The target is a DUF1491 domain-containing protein from Rhodospirillales.

Target sequence: MKTIRIKTEIWIKAHLRVCDRNLLPAVIRRRGDPDAGSILIKLDRLDGTCVILTRCQTVDGEQAWVKAFGELTSLDIDGEAYIAKQIALDPDIWLLEIEDPNAKYEIDGVLI

Starting binder sequence: GKELTKEEKIKAIKKRYAKRFAFIAKLVLNNPKYSKEEKIALIKYYYELDQFKAREMIKRVLQ

Backbone model:
């Protein structure tokens, strides 16, 4: 059975429009593989902390998101170190940064 | 309501990222975990990052 999968670049572009609609400034900091690249999202709290989300897929092929530091925010410096490590391990990964000082951002998909 | 001109939006973007850089630089400088050399490298990193983000946001205003 064939599962339809959206190309990563298409998803990123659509998600930027959602952020614009919700008045959340968003920037592509790094382009990855446009077809199948993984995605890192940094939610910047603008107070020296951030939340890092990584994309994964369930065994059923559904999009899911994981907080890299669990339920905790991280110091911005620690989030940046984590991002640098992920990029070194996977040079095809995308990095999207969203300014979300009031914790209003809602991820599109399942958050594990 | 009043809407900002493109020029005013660009000025606000530059001010926002300058303010963010100043805040992050202070956190780096005050962290005893880092050596002097690491502080210099991190401050340069955050400066360049914020300049990049400002340019990307300005492009969207000018488009």
């Amino acid at each position: 059975m064939k599962t339809i999968r959206i190309k990563t670049e298409i998803w990123i572009k659509a998600h930027l429009r959602v952020c614009d609609r919700n008045l959340l400034p968003a920037v592509i900091r790094r382009r990855g593989d446009p077809d199948a690249g993984s995605i890192l999202i940094k939610l910047d709290r603008l107070d020296g902390t951030c939340v890092i989300l990584t994309r994964c897929q369930t065994v059923d092929g559904e999009q899911a998101w994981v907080k890299a530091f669990g339920e905790l925010t991280s110091l911005d410096i620690d989030g940046e170190a984590y991002i640098a490590k992920q990029i070194a391990l996977d040079p095809d990964i995308w990095l999207l940064e969203i300014e979300d000082p009031n914790a209003k951002y809602e991820i599109d998909g399942v958050l594990i | 309501g009043k809407e900002l001109t493109k020029e005013e939006k660009i000025k606000a973007i530059k001010k926002r990222y300058a303010k963010r850089f100043a805040f992050i630089a202070k956190l780096v400088l005050n962290n005893p975990k880092y050596s002097k050399e690491e502080k210099i490298a991190l401050i340069k990193y955050y400066y360049e990052l914020d300049q990049f983000k400002a340019r990307e946001m300005i492009k969207r205003v000018l488009q």

All structures and binding outcomes here are computed, and none has been tested experimentally.

## Mutant 1

Were the binder to take on L49→N and R60→K, the predicted result would be a large loss of binding. In the starting design, the first incumbent, both residues sit on helix 2. L49 rests against target R29, while R60 forms a salt bridge with target D20 and a hydrogen bond to the backbone of A26. Asparagine is less hydrophobic and lysine offers fewer hydrogen bonds, but the mutant cannot be placed reliably and either could be responsible.

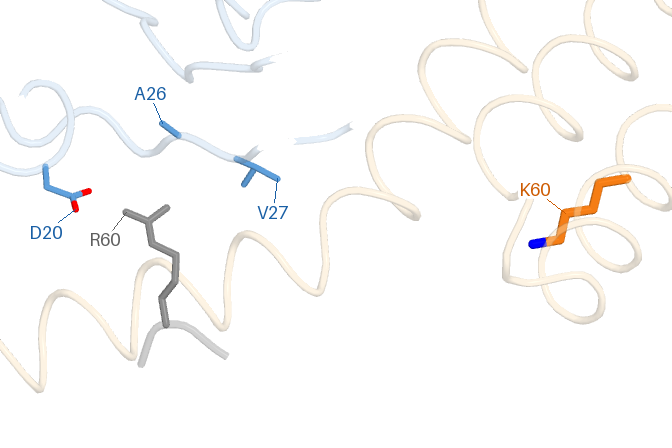
R60→K overlaid on the incumbent's pose, with the old side chain gray, the new one orange and target D20, A26 and V27 blue. The close-ups each come from a single predicted structure, whose polar contacts are dashed; some don't hold up in repeat predictions, and the text doesn't count them.

## Mutant 2

With L49→E and R60→M in place, the binder is predicted to fall far short of the incumbent. Glutamate could in principle pair with target R29, but methionine cannot reproduce the polar bonds to target D20 and A26. No dependable binding mode emerges.

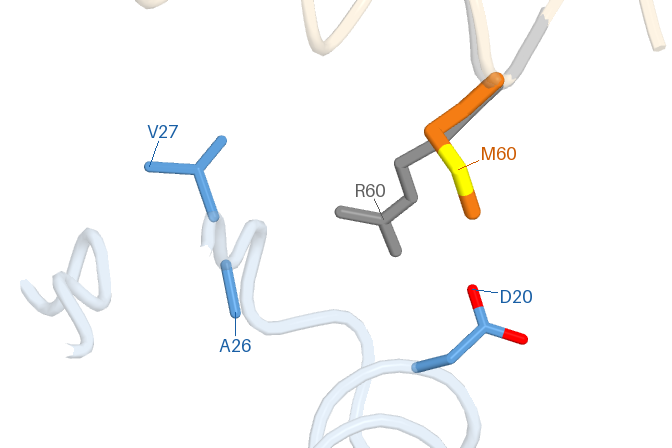
R60→M near target D20, A26 and V27.

## Mutant 3

Together, R16→F and K53→I greatly destabilize the modelled complex. Binder R16, on helix 1, forms a salt bridge with target E99, and binder K53, on helix 2, forms one with E97. Hydrophobic replacements deprive both glutamates of these partners, which may explain why the mutant's placement is uncertain.

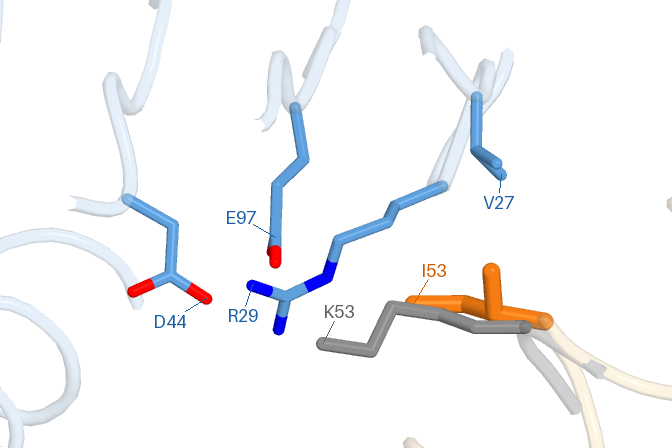
K53→I overlaid on the incumbent's pose near target V27, R29, D44 and E97.

## Mutant 4

Were the binder to adopt R16→H and R20→Q, predicted binding would improve. On helix 1, H16 trades a salt bridge for a hydrogen bond and close contact with target E99. Q20 gives up the salt bridge to target D44 and lies against L46, while binder M57 gains contact with target P25. Shorter polar side chains may fit better here, although their contributions are not separated. This mutant becomes the incumbent.

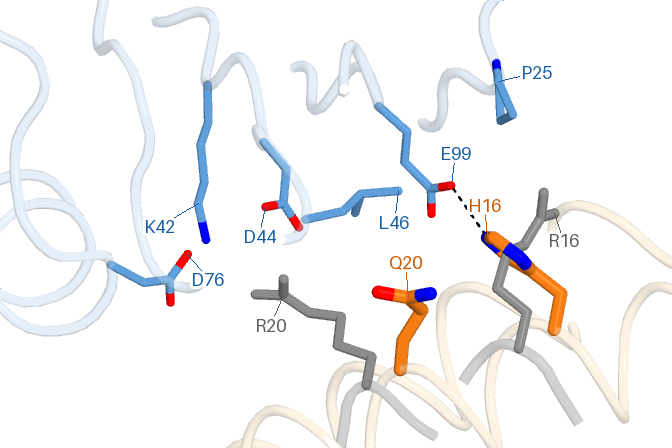
R16→H and R20→Q with target D44, L46 and E99.

## Mutant 5

With L42→I in place, the binder is expected to underperform the incumbent by a wide margin. L42, on helix 2, touches target I77, whereas I42 makes no lasting target contact. The binder shifts, and its M57 leaves target P25. In this background, branching nearer the backbone may disturb how the helix sits.

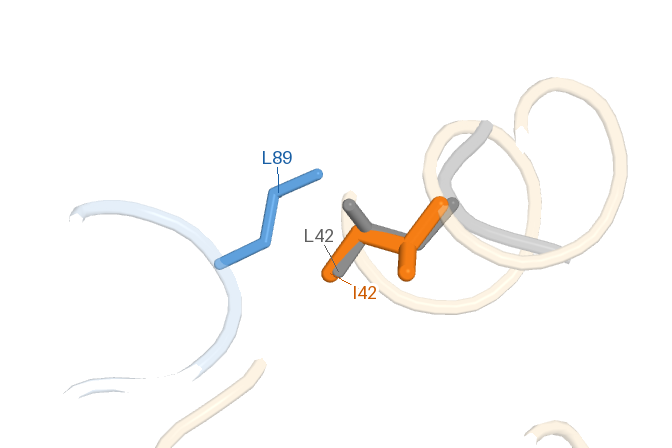
L42→I near target L89, with the old binder overlaid on the new pose.

## Mutant 6

The combination of Y17→A, F23→E and E56→Y strongly destabilizes the predicted complex, leaving its arrangement unresolved. Alanine removes the binder's Y17 hydrogen bond to target E99, glutamate puts a like charge where F23 met target D47, and tyrosine adds bulk where E56 met target V27. Any of these could contribute.

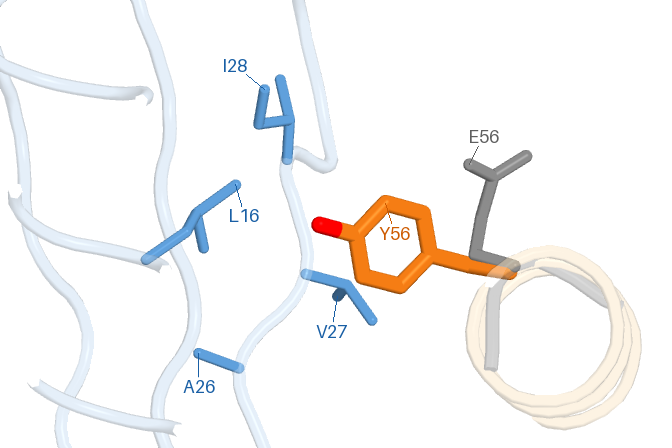
E56→Y overlaid on the incumbent's pose near target L16, A26, V27 and I28.

## Mutant 7

Were the binder to carry R60→M alone, a large loss of binding would be expected. Methionine can make neither the salt bridge to target D20 nor the hydrogen bond to the A26 backbone, and no credible docking remains. This isolates position 60 and suggests that arginine's charged, hydrogen-donating tip anchors the end of helix 2.

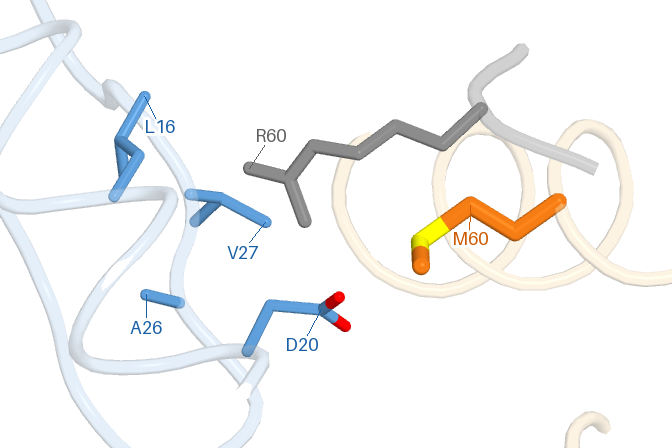
R60→M near target L16, D20, A26 and V27.

## Mutant 8

With I24→K, Y46→F and E56→N in place, the binder is predicted to underperform the incumbent. Binder position 24 only grazes the target before and after, and N56 retains contact with target V27. F46 lies against target D76, I77 and E80 but lacks the hydroxyl that bonded to D76, a plausible though unisolated cause. Binder K53 gains a salt bridge to target D44, while binder M57 loses target V27.

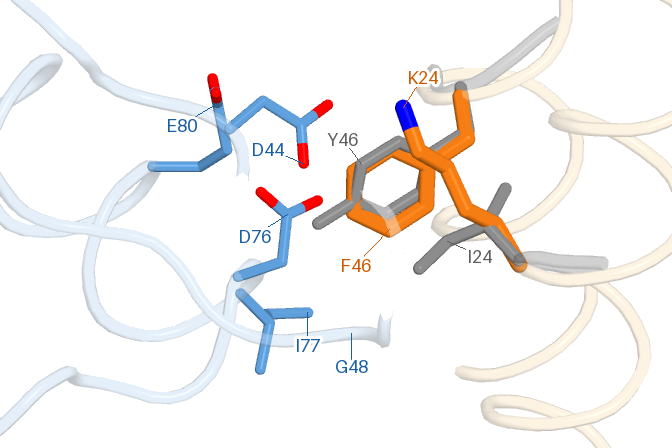
Y46→F and I24→K with target D44, G48, D76, I77 and E80.

## Mutant 9

The mutation M57→I severely destabilizes the modelled complex. Binder M57, on helix 2, covers target P25 and V27, whereas the mutant has no well-defined placement. Isoleucine is also hydrophobic, so its shorter, branched shape may be the difficulty.

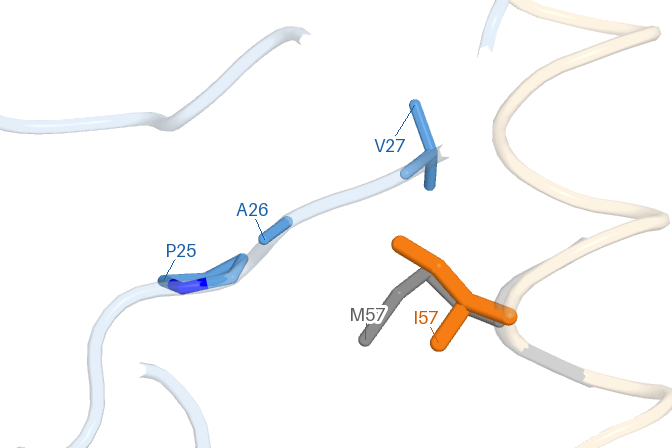
M57→I overlaid on the incumbent's pose near target P25, A26 and V27.

## Mutant 10

Were the binder to take on F23→L, the result would be an improvement in predicted binding. Both side chains reach from helix 1 to D47 in a target loop, so the contacts do not explain the gain, although the smaller leucine may fit more easily. This mutant becomes the incumbent.

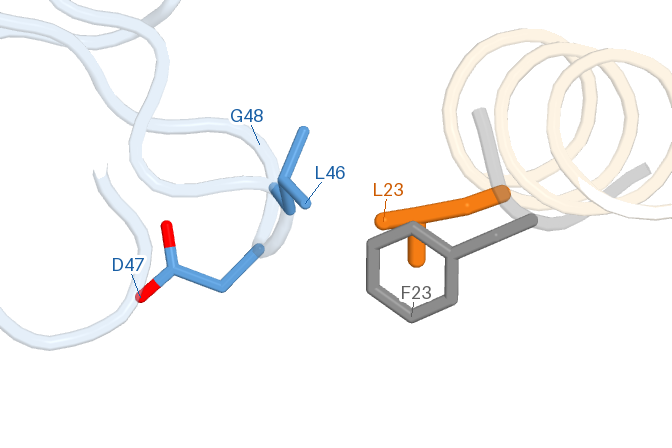
F23→L beside target L46, D47 and G48.

## Mutant 11

With L42→I and M57→F in place, the binder is computed to bind far less well than the incumbent. I42 reaches target I77, which L42 does not steadily touch in this incumbent. F57 extends methionine's contact with target V27 to P25 and A26. These added contacts leave the decline unexplained.

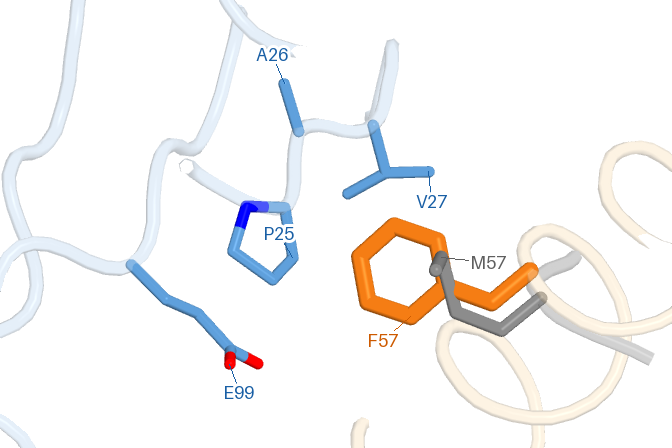
M57→F with target P25, A26, V27 and E99.

## Mutant 12

The mutation K44→E sharply destabilizes the predicted complex and leaves the binder's position uncertain. Binder K44, on helix 2, has no persistent target contact, so no lost bond accounts for this. The charge reversal may be unfavorable near an acidic target surface, or may disturb the binder's own fold.

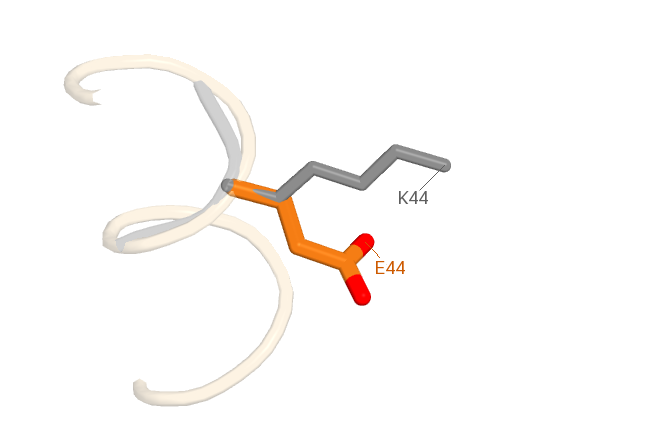
K44→E overlaid on the incumbent's pose, with no target residue close enough to draw.

## Mutant 13

Were the binder to acquire H16→D, Y45→R and K53→L, predicted binding would fall steeply. Aspartate replaces a hydrogen-bond partner of target E99 with a like charge, and leucine removes the salt bridge to target E97. Arginine replaces a helix 2 tyrosine that bonds to target R29 and E80. No reliable complex is modelled, and the mutations cannot be judged separately.

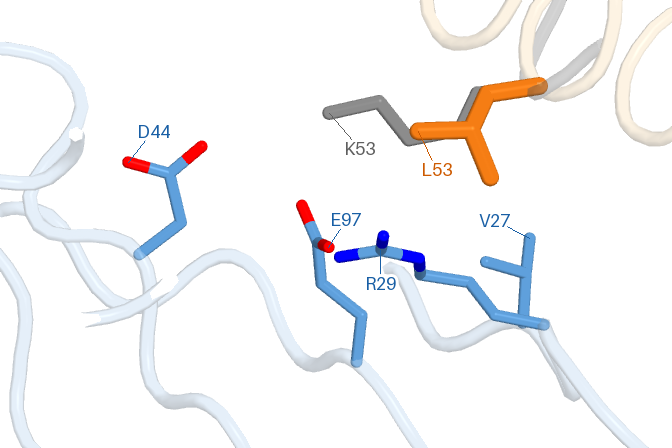
K53→L overlaid on the incumbent's pose near target V27, R29, D44 and E97.

## Mutant 14

With M57→F alone in place, the binder is predicted to lag far behind the incumbent. The ring touches target P25 but loses methionine's contact with V27. In this background, the rigid side chain apparently fails to settle across the patch.

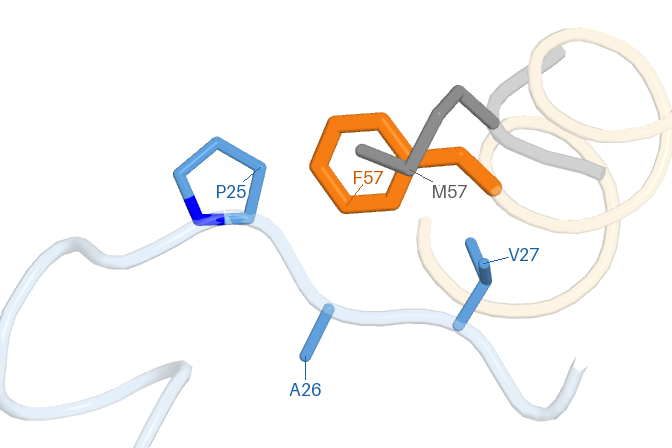
M57→F near target P25, A26 and V27.

## Mutant 15

Together, Y45→F and Y47→K leave the predicted stability of the complex about unchanged. F45 stays against target E80 but loses the hydrogen bonds to R29 and E80, suggesting that the hydroxyl is dispensable. Binder position 47 makes no sustained target contact in either form, and binder H16 loses its close fit against target E99. The incumbent is retained.

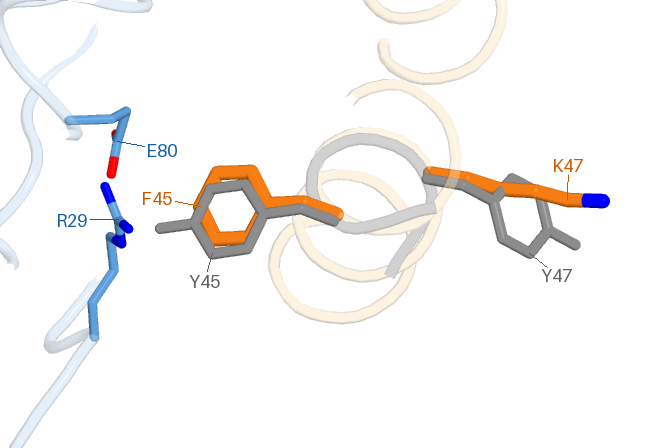
Y45→F and Y47→K with target R29 and E80.

## Mutant 16

Were the binder to combine L42→I, D50→Q and M57→F, predicted binding would improve. As in mutant 11, I42 gains target I77 and F57 extends from target V27 to P25 and A26. Binder Y46 adds a hydrogen bond to the backbone of target D76, while binder H16 fits less closely against target E99.

Only D50→Q distinguishes this mutant from mutant 11, so it is decisive in this combination, although neither side chain steadily touches the target. Removing a negative charge from helix 2 may ease the approach to an acidic surface. All three mutations pass into the new incumbent.

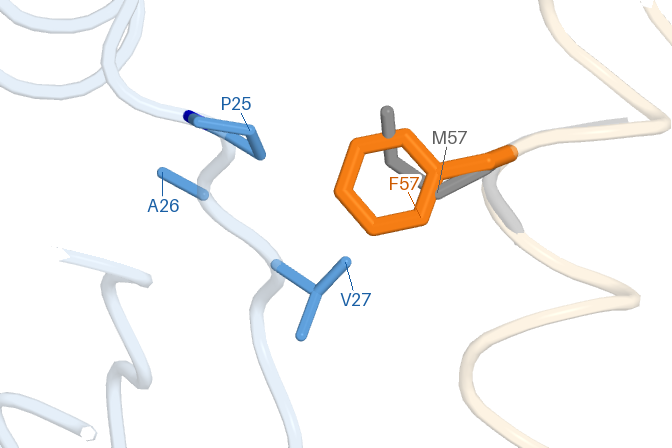
M57→F beside target P25, A26 and V27.

## Mutant 17

With L23→D, Y45→K and F57→M in place, the binder is expected to fall well below the incumbent, a large loss. D23 loses contact with target D47, possibly through repulsion, K45 only brushes target E80, and M57 retains only target V27. Binder Y46 loses its backbone bonds to target D76 and I77 and its contact with E80. New contacts from binder Q20 and K53 to target E99 apparently do not compensate.

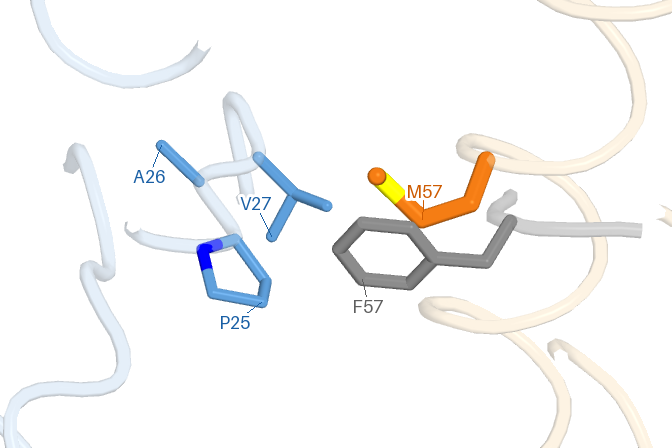
F57→M near target P25, A26 and V27.

## Mutant 18

The mutation Y45→R leaves the modelled complex about as stable as before. Arginine keeps none of tyrosine's contacts with target R29 and E80. Binder Y46 loses its bond to the target D76 backbone, and binder K53 exchanges contact with target V27 for E99. Position 45 thus seems tolerant, which points toward the other mutations in mutant 13 as causes of its decline. The incumbent is retained.

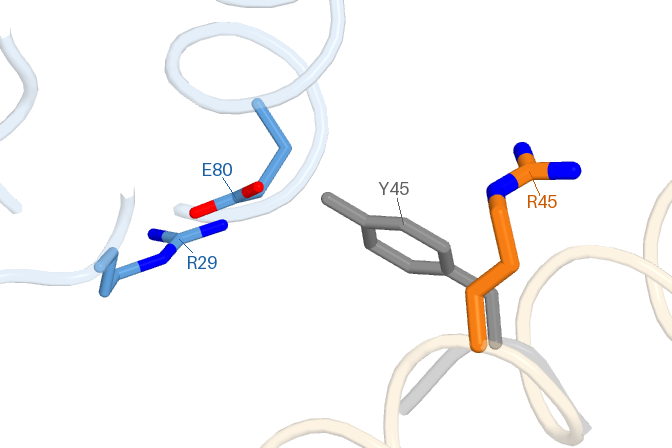
Y45→R near target R29 and E80.

## Final design

The best design is mutant 16, which carries R16→H, R20→Q, F23→L, L42→I, D50→Q and M57→F. It is predicted to bind far better than the starting design, with a confidently modelled interface.

Final binder sequence: GKELTKEEKIKAIKKHYAKQFALIAKLVLNNPKYSKEEKIAIIKYYYELQQFKAREFIKRVLQ

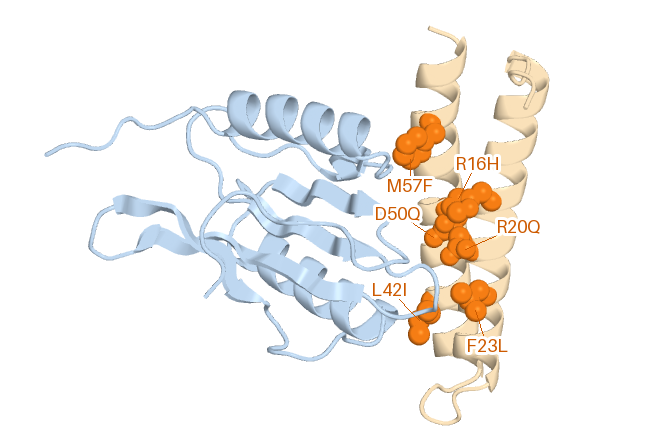
The final complex, with the target pale blue, the binder pale orange and side chains that differ from the start as orange spheres.

The predictions favor a binder that offers hydrogen-bond donors and positive charge to the target's acidic residues while covering its small hydrophobic patches. On binder helix 1, H16 and Y17 bond to target E99, Q20 meets L46, and leucine is preferred to phenylalanine at position 23, against target D47.

On helix 2, the predictions favor keeping R60, which bonds to the target A26 backbone. They also support K53 for target D44, E97 and E99, Y46 for target D76 and I77, and L49 against target R29, although these were changed only alongside other mutations. Binder I42 against target I77 and F57 across target P25, A26 and V27 are favored only in combination with Q50, since each is unfavorable alone. Position 45 tolerates change despite its hydrogen bonds.

The predictions disfavor methionine at binder position 60, isoleucine at 57 and glutamate at 44. More broadly, they argue against added negative charge, which accompanies a large predicted loss in every mutant that introduces an acidic residue.